Scientist: How does a helical binder grip a surface where hydrophobic side chains lie among both acids and bases, spread over helix, strands and loops? That is the problem posed by this site on a DUF6984 domain-containing protein from Xanthomonas.

The target sequence is: MNAAERSRARLREVAAVISFNLNSSHLSMGFNMRPLHAFERSLIQKVADLIPGPAGVVLRYDVDNASAVDCSSDYSKVLFIIDGYEIPPYHGQCHFPVEIRALDSDGGELTVIIYSDSNGRLFELEVIRWDGKAVIDPRRDTLDFY

The starting minibinder, of 76 residues, is: MTEVERSVARLINEEIPWERSHEARQMFYRLRHAHKKGRKVDPEQIREFRDEMDEVARENPGINLSDVDAFLRELQ

Modelled complex:
């Protein structure tokens, strides 16, 4: 099984668990939920502050009330679980309208993308390394927002 | 994003199962960012993305790759 097939298999596992609502007694036992890293929290809070109107207010609330589920070993793909909000069945995702760039600890170039679900709620953060290598440790002081 | 880029992003983000879309999304954004910075886009990456989207289309009848074709044409 190649790396792409292993990645898809992990993501299928995650997708299957999140498609069940929180009434499942075993949802939390199937996942290692964690607090948001300072990097994640601060960049999403900044994006929320840059988005005018209700969407920015909702994103600010969501990031302040979210836990994270890592979908990759290098923290480059993170799913969010919002307190009191049940994730709907998947019907696509959308970018929040702020582009984010950063540098990794070794100088590698990164793009960070924040997604909403079909209800406009905080859903996923993805860090994409331009050269295809694994993400190491993004430098918070290099974040640029557009 | 250009209109073509938005169309490809919508295809990947809205018309494919979440777990299936991951590799396509990674490849798309890498190509887009290299192109946006004015760098020569690696032909190997173009081929890999095309192959990935061809496989996606085989698995998901009804997906139209004309916007992907247009996007890749802009990179060359």
């Amino acid at each position: 099984m190649n790396a792409a097939e292993r990645s898809r298999a992990r993501l299928r596992e995650v997708a299957a668990v999140i498609s069940f609502n929180l009434n499942s007694s075993h949802l939390s036992m199937g996942f290692n939920m964690r607090p948001l890293h300072a990097f994640e929290r601060s960049l999403i809070q900044k994006v929320a502050d840059l988005i005018p109107g209700p969407a920015g207010v909702v994103l600010r609330y969501d990031v302040d009330n979210a836990s994270a589920v890592d979908c990759s070993s290098d923290y480059s793909k993170v799913l969010f679980i919002i307190d009191g909000y049940e994730i709907p069945p998947y019907h696509g995702q959308c970018h929040f309208p702020v582009e984010i760039r950063a540098l990794d600890s070794d100088g590698g170039e990164l793009t960070v993308i924040i997604y909403s679900d079909s209800n406009g709620r905080l859903f996923e953060l993805e860090v994409i390394r331009w050269d295809g290598k694994a993400v190491i440790d993004p430098r918070r002081d290099t974040l640029d927002f557009y | 994003m250009t209109e073509v880029e938005r169309s490809v992003a919508r295809l990947i983000n809205e018309e494919i199962p979440w777990e299936r879309s991951h590799e396509a999304r990674q490849m798309f954004y890498r190509l887009r960012h290299a192109h946006k910075k004015g760098r020569k886009v690696d032909p190997e990456q173009i081929r890999e993305f095309r192959d990935e989207m061809d496989e996606v289309a085989r698995e998901n009848p009804g997906i139209n790759l004309s916007d992907v074709d247009a996007f890749l044409r802009e990179l060359q």

Colleague: It has to cover the nonpolar patches while giving nearby charges suitable partners. Every structure and every effect on binding here is computed, not measured.

Scientist: What affinity change is expected for p.Glu14Gln/p.Glu19Asp?

Colleague: An increase, so this mutant becomes the baseline. Position 14, in binder helix 1, loses its charge and still only grazes the target loop at Gly92 to Cys94. In helix 2, the shorter Asp19 keeps the packing against target Leu11, Arg12 and Ala15, while its neighbour Trp18 gains target Leu79. Better seating of that tryptophan may explain the gain, but neither replacement can take sole credit.

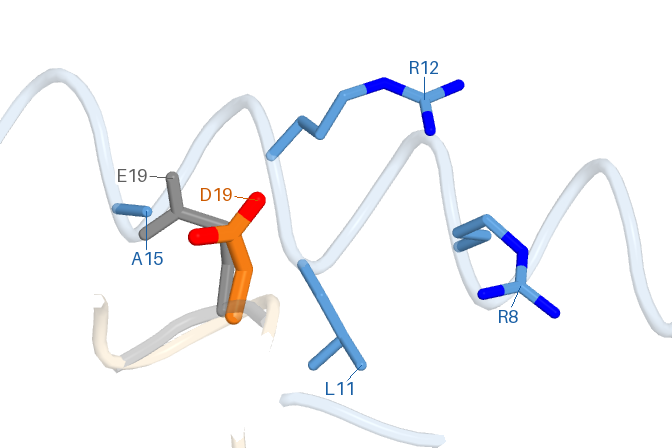
The p.Glu19Asp replacement, old side chain in gray and new in orange, with target Arg8, Leu11, Arg12 and Ala15 in blue. Only one of the repeated predictions is pictured each time, with dashes for its possible hydrogen bonds; the text follows the consensus of the predictions, so the two can differ.

Scientist: Is p.Trp18Asp/p.Arg30Phe a stronger or weaker binder than the baseline?

Colleague: Much weaker, by prediction, with no reliable bound arrangement. In the baseline's helix 2, Trp18 nestles among target residues including Leu11, Leu79, Tyr90 and Phe123 and hydrogen-bonds to Glu124, while binder Arg30 bonds to the backbone of target Arg129. A small acid probably suits that largely hydrophobic pocket poorly, and phenylalanine cannot supply arginine's hydrogen bond.

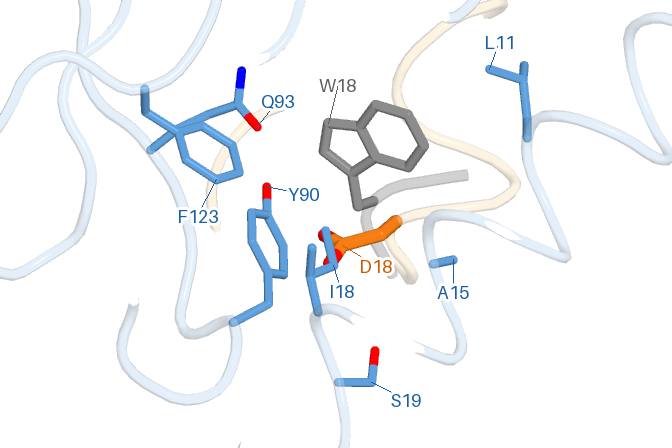
The p.Trp18Asp replacement laid onto the baseline pose, near target Leu11, Tyr90 and Phe123.

Scientist: Does p.Arg25Lys/p.His33Asn weaken binding?

Colleague: No, predicted binding looks unaffected, and the baseline stays. On helix 2, Lys25 keeps arginine's salt bridge to target Glu124, loses the one to Glu126 and adds a hydrogen bond to Gln93. Binder Asn33, like histidine, bonds to target Thr111 and rests on Trp130. Both seem to preserve enough of the original chemistry.

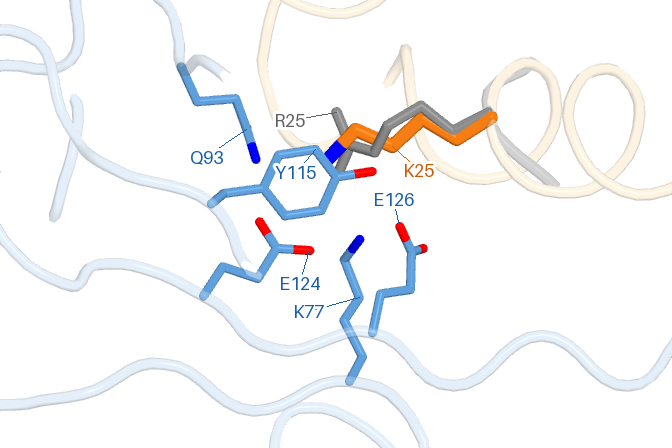
The p.Arg25Lys replacement with target Lys77, Gln93, Tyr115, Glu124 and Glu126.

Scientist: Does p.Trp18Tyr/p.Arg30Gln raise, lower or preserve binding?

Colleague: It lowers predicted binding sharply. Tyr18 retains the hydrogen bond to target Glu124, but its smaller ring misses Leu11, Val14, Cys71, Lys77 and Leu79. Binder Gln30 only brushes the stretch from target Ile128 to Gly132, where arginine packs and bonds. Either loss could contribute.

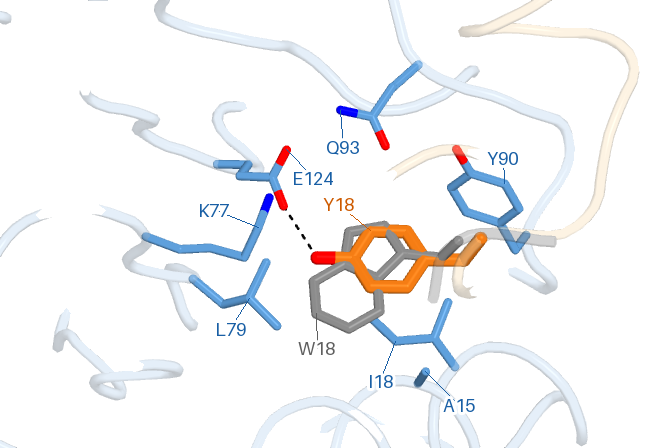
The p.Trp18Tyr replacement with target Ala15, Ile18, Tyr90 and Glu124.

Scientist: How should affinity change with p.Met1Tyr/p.Tyr29Leu?

Colleague: A large decrease is expected. Tyr29, in binder helix 2, hydrogen-bonds to target His95 and lies against it, Ile113 and Ile128. Leucine has no hydroxyl and reaches only target Ile128 and Trp130. At the binder's N-terminus, Tyr1 also drops methionine's contact with target His95, so uncovering that histidine may be part of the cost.

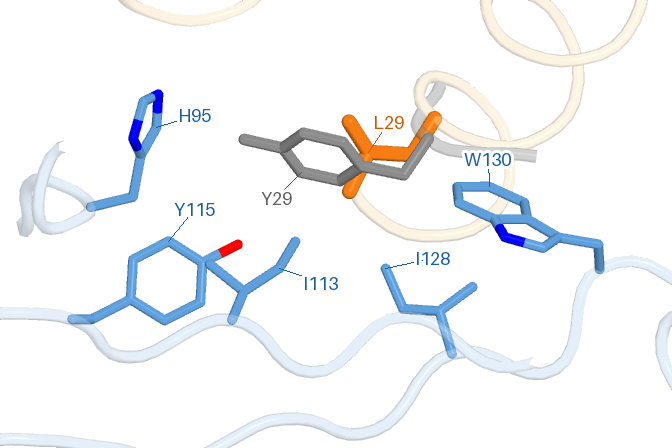
The p.Tyr29Leu replacement with target His95, Ile113, Ile128 and Trp130.

Scientist: Is p.Tyr29Leu/p.Arg32Met stronger or weaker than the baseline?

Colleague: Far weaker in the prediction, and its placement is uncertain. Besides removing the tyrosine, it takes away the helix 2 charge that pairs with target Glu99. Two poor mutants now share Leu29, which casts suspicion on it without isolating it.

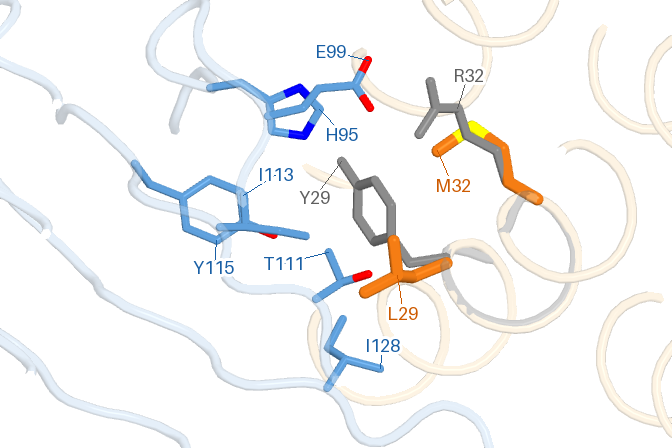
The p.Tyr29Leu/p.Arg32Met replacements laid onto the baseline pose, near target His95, Glu99 and Ile113.

Scientist: Does p.Arg25Leu/p.Lys36His weaken binding?

Colleague: Yes, computed binding falls steeply. Leu25 touches target Ile113 but gives up the salt bridges to Glu124 and Glu126. Farther along binder helix 2, His36 finds no lasting partner, whereas lysine pairs with target Glu99. A little hydrophobic contact apparently cannot repay those lost charge pairs.

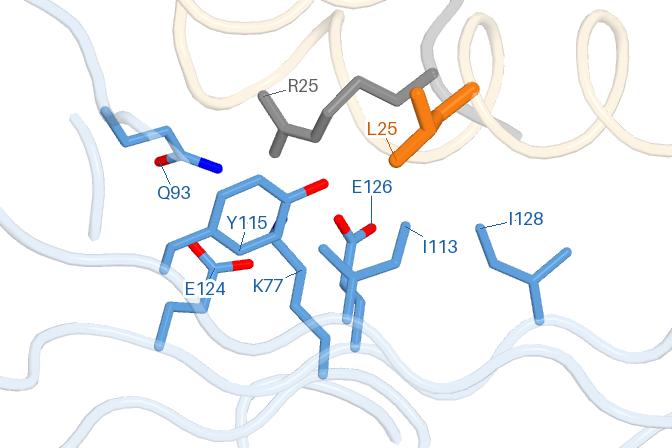
The p.Arg25Leu replacement with target Ile113, Tyr115, Glu124 and Glu126.

Scientist: Is binding raised, lowered or preserved by p.Arg25Ala/p.Arg32Lys?

Colleague: Greatly lowered, the prediction says, with no dependable pose to inspect. Alanine cannot reproduce the packing of binder Arg25 on target Tyr115 or its two salt bridges. Binder Lys32 at least retains a charge suited to target Glu99, so Ala25 is the likelier cause.

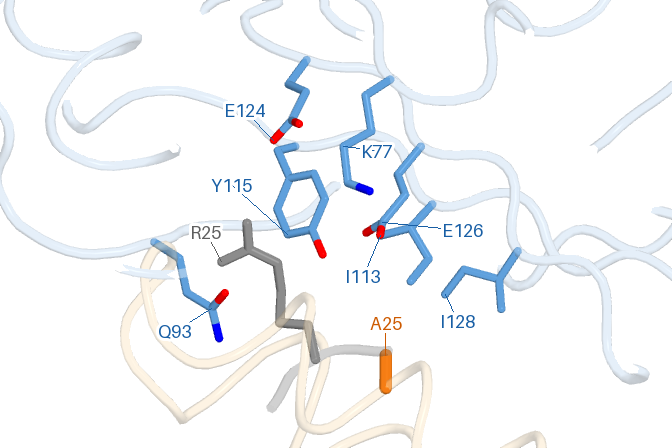
The p.Arg25Ala replacement with target Lys77, Tyr115, Glu124 and Glu126.

Scientist: What is the expected affinity change for p.Ala9Val/p.Gln14Phe?

Colleague: A predicted decrease. In helix 1, Val9 skims target His95 as alanine does, and Phe14 settles against target Gly92, Gln93 and Cys94, which glutamine hardly reaches. Elsewhere, however, binder His22 loses target Leu11 and binder Arg25 loses its bridge to target Glu124. Both pick up other contacts, but the exchange seems unfavorable.

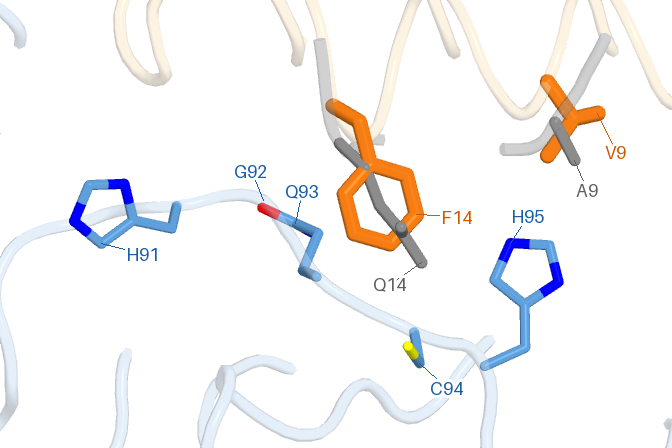
The p.Ala9Val/p.Gln14Phe replacements with target residues His91 through His95.

Scientist: Does p.Trp18Tyr/p.Gln26Ser make a stronger or weaker binder?

Colleague: A much weaker one, as modelled. Tyr18 again holds target Glu124 while losing Leu11, Val14 and Leu79, among others. Ser26, on binder helix 2, keeps glutamine's hydrogen bond to target Glu126 but no longer meets Ile128. With both hydrogen bonds intact, lost packing is the plausible explanation.

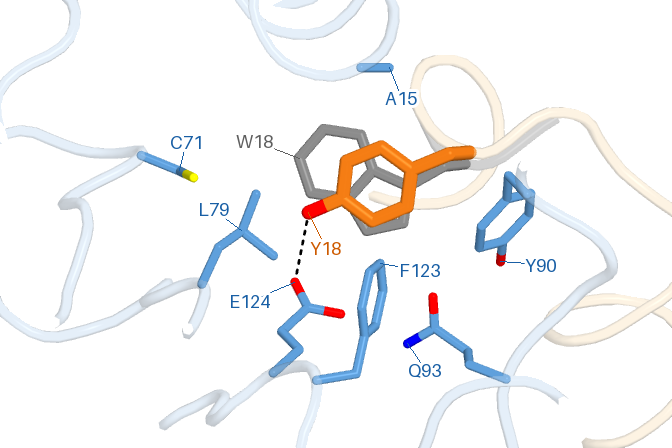
The p.Trp18Tyr replacement with target Ala15, Leu79, Tyr90, Phe123 and Glu124.

Scientist: Does p.Asn13Ser/p.His33Ile weaken binding?

Colleague: Yes, it is predicted to. Ser13, in helix 1, preserves the backbone hydrogen bonds with target Tyr90 and Gln93 but lacks asparagine's bond to His95. Binder Ile33 still leans on target Trp130, yet cannot bond to Thr111. Each replacement removes a polar contact, and either may matter.

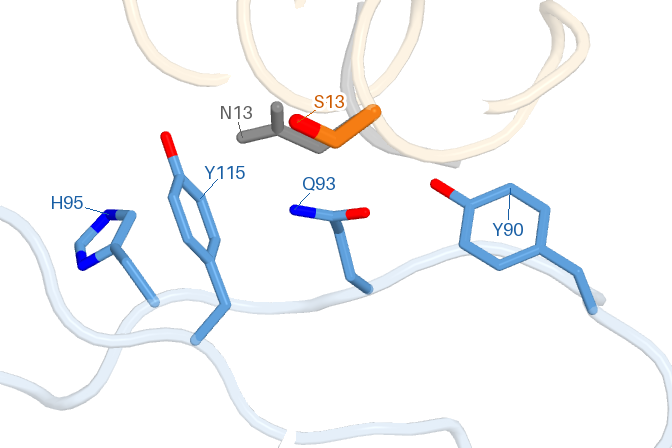
The p.Asn13Ser replacement with target Tyr90, Gln93, His95 and Tyr115.

Scientist: Does p.Lys37Arg/p.Arg39Gln raise, lower or preserve binding?

Colleague: It preserves predicted binding, and the baseline is unchanged. In the loop after binder helix 2, Gln39 gives up arginine's salt bridge to target Glu109 and its contact with Trp130. Binder Arg37 now bridges to that same glutamate while staying on the tryptophan, which probably compensates.

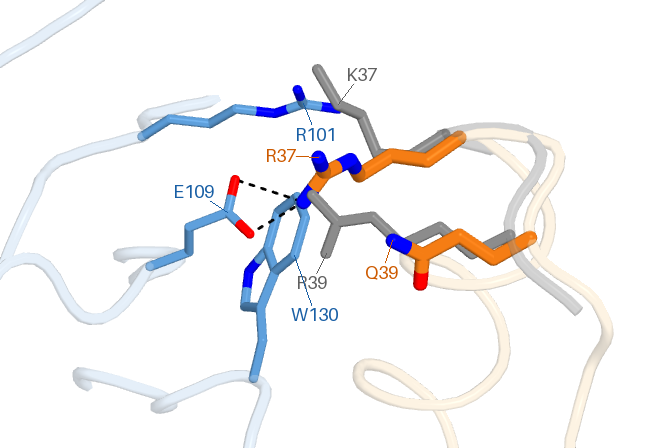
The p.Lys37Arg/p.Arg39Gln replacements with target Arg101, Glu109 and Trp130.

Scientist: What should happen to affinity with p.His22Tyr/p.His33Thr?

Colleague: A large drop is computed, and no trustworthy complex emerges. On the baseline's helix 2, His22 fits against target Leu11 and hydrogen-bonds to Lys77, while binder His33 bonds to target Thr111. Tyrosine may be too bulky, or threonine too short, but there are no reliable new contacts to settle it.

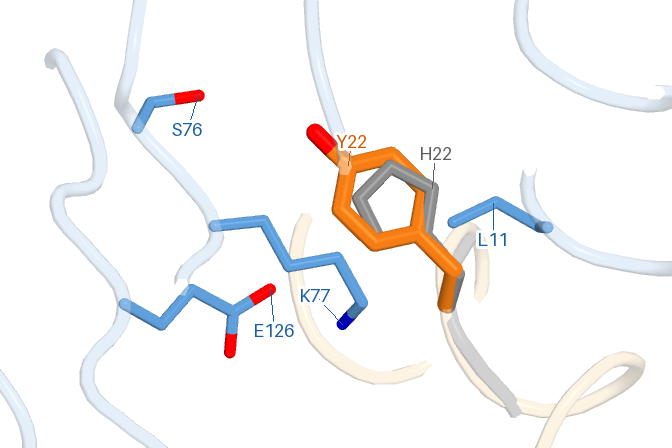
The p.His22Tyr replacement laid onto the baseline pose, near target Leu11, Ser76, Lys77 and Glu126.

Scientist: Is p.Gln14Pro/p.Pro17Tyr stronger or weaker than the baseline?

Colleague: It is predicted to be far weaker. Neither position 14 nor loop position 17 makes much contact before or after, but the binder shifts and its Asn13 loses the backbone bonds to target Tyr90 and Gln93. Proline restricts the backbone, so adding one to the helix and removing one from the loop may reshape this corner.

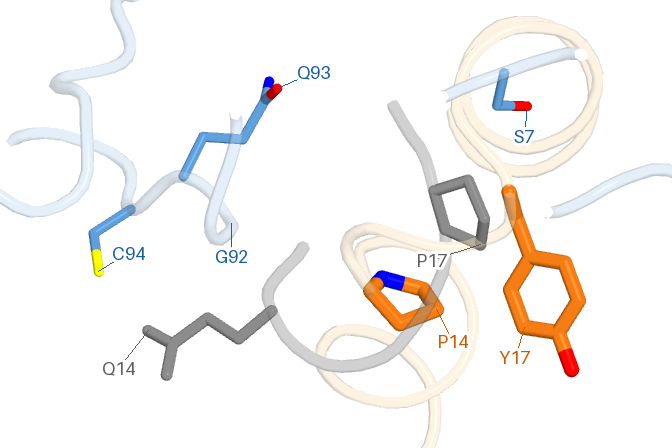
The p.Gln14Pro/p.Pro17Tyr replacements with target Ser7, Gly92, Gln93 and Cys94.

Scientist: Does p.Ala9Glu/p.Arg32His weaken binding?

Colleague: No, modelled binding is about level, and the baseline stands. Glu9 stays at the fringe of target His95, while binder His32 loses arginine's salt bridge to target Glu99. That bridge looks dispensable, perhaps because binder Lys36 pairs with the same acid.

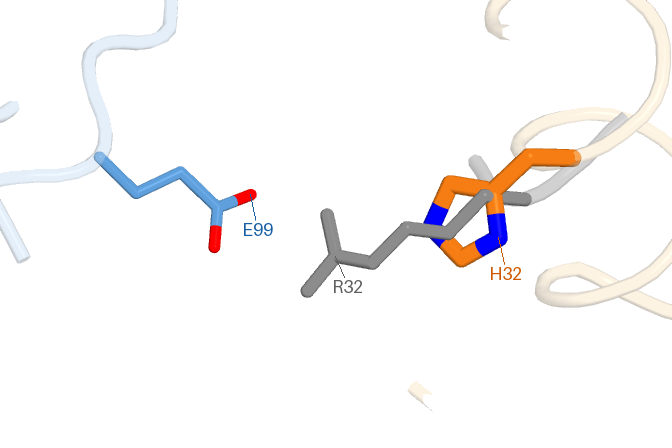
The p.Arg32His replacement with target Glu99.

Scientist: Is binding raised, lowered or preserved by p.Arg30Gln/p.Lys37Asn?

Colleague: Raised, by prediction, and this mutant becomes the baseline. Lys37, late in helix 2, sits near the like charge of target Arg101, whereas Asn37 hydrogen-bonds to it and keeps contact with Trp130. Binder Gln30 retains target Ile128 and Gly132 but loses Trp130 and the Arg129 backbone bond. Meanwhile Gln45, in binder helix 3, gains a bond to the backbone of target Trp130. Turning repulsion into a hydrogen bond plausibly helps, though the replacements come as a pair.

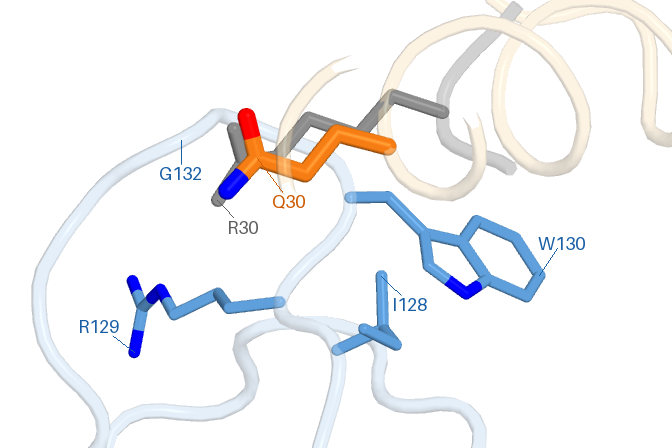
The p.Arg30Gln replacement with target Ile128, Arg129, Trp130 and Gly132.

Scientist: What affinity change is expected for p.Ser21Ala/p.Tyr29Lys?

Colleague: A large predicted decrease, without a credible bound pose. Ser21, in helix 2, has no stable target contact to lose. Lys29 would put a flexible, charged chain where the aromatic ring covers target His95, Ile113 and Ile128, which seems the more probable problem.

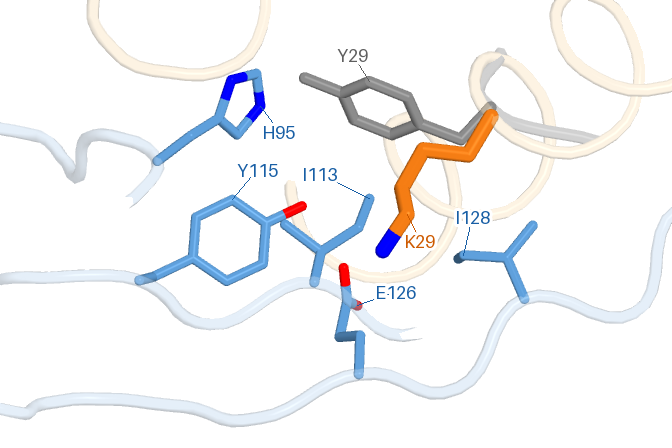
The p.Tyr29Lys replacement laid onto the baseline pose, near target His95, Ile113 and Ile128.

Scientist: Is p.Trp18Tyr/p.Gln45Val a stronger or weaker binder?

Colleague: Weaker, as computed. Tyr18 keeps target Tyr90, Phe123 and Glu124 but loses the helical residues Leu11, Val14 and Ala15, among others. Binder Val45 cannot make glutamine's bond to the backbone of target Trp130, so the cost may be shared.

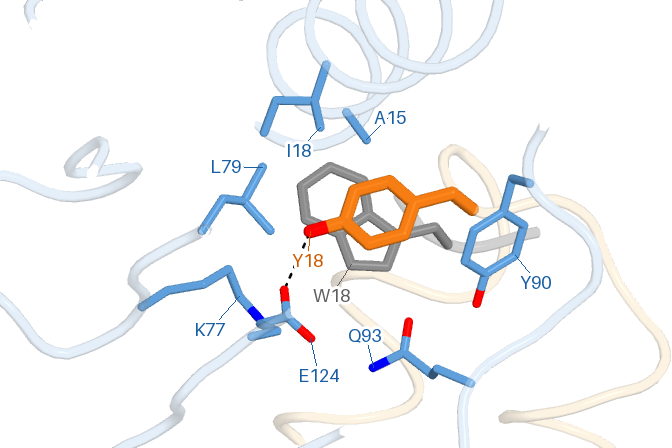
The p.Trp18Tyr replacement with target Ile18, Leu79, Tyr90 and Glu124.

Scientist: Does p.Arg6Leu/p.Trp18Tyr weaken binding?

Colleague: Yes, predicted binding falls. Position 6, in helix 1, has no steady target partner either way. Tyr18 hydrogen-bonds to both target Lys77 and Glu124 and touches Phe20, but it and binder Asp19 both lose target Leu11 and Ala15. An extra hydrogen bond apparently cannot replace tryptophan's broad surface.

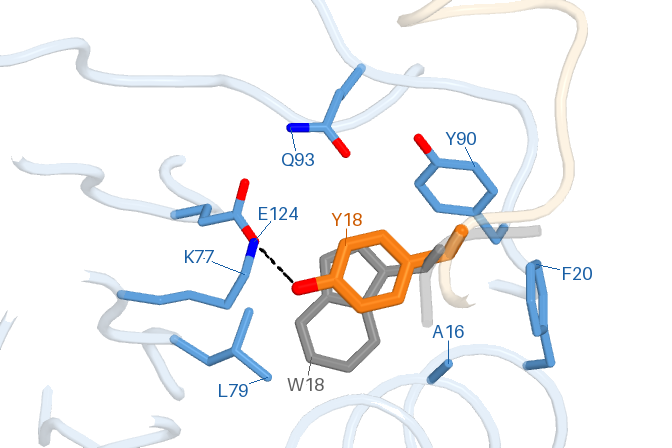
The p.Trp18Tyr replacement with target Phe20, Lys77, Tyr90 and Glu124.

Scientist: Which design comes out best overall?

Colleague: The one carrying p.Glu14Gln/p.Glu19Asp/p.Arg30Gln/p.Lys37Asn. It is predicted to bind better than the start, and its interface is modelled with confidence.

Its sequence is: MTEVERSVARLINQEIPWDRSHEARQMFYQLRHAHKNGRKVDPEQIREFRDEMDEVARENPGINLSDVDAFLRELQ

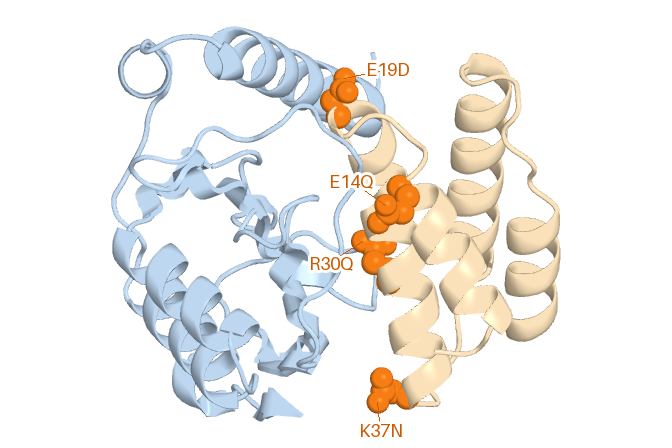
The whole final complex, target in pale blue and binder in pale orange, with side chains that differ from the start as orange spheres.

Scientist: So what does this target want from a binder?

Colleague: The replacements all come in pairs, so individual preferences are inferences, but the predictions favor two aromatic anchors on binder helix 2. Trp18 fills the pocket between the target's helix and strands while bonding to Glu124. Binder Tyr29 covers target Ile113 and Ile128 while bonding to His95. Every mutant that replaces either anchor fares worse.

Around them, the predictions favor a long, positive side chain at binder position 25, near target Glu124 and Glu126, although the final model shows packing there rather than salt bridges. Binder position 33 suits histidine or asparagine, which can bond to target Thr111. They also favor keeping binder His22 against target Lys77 and binder Asn13 on the target loop at Tyr90 and Gln93. The binder pairs Gln14 with Asp19 and Gln30 with Asn37 are both preferred, the latter placing a neutral amide beside target Arg101.

The changes to avoid, on these predictions, are shrinking the anchors, removing the charge at position 25, and moving proline around the end of helix 1. Peripheral salt bridges, such as those from binder Arg32 and Arg39, appear negotiable when a neighbour serves the same target acid.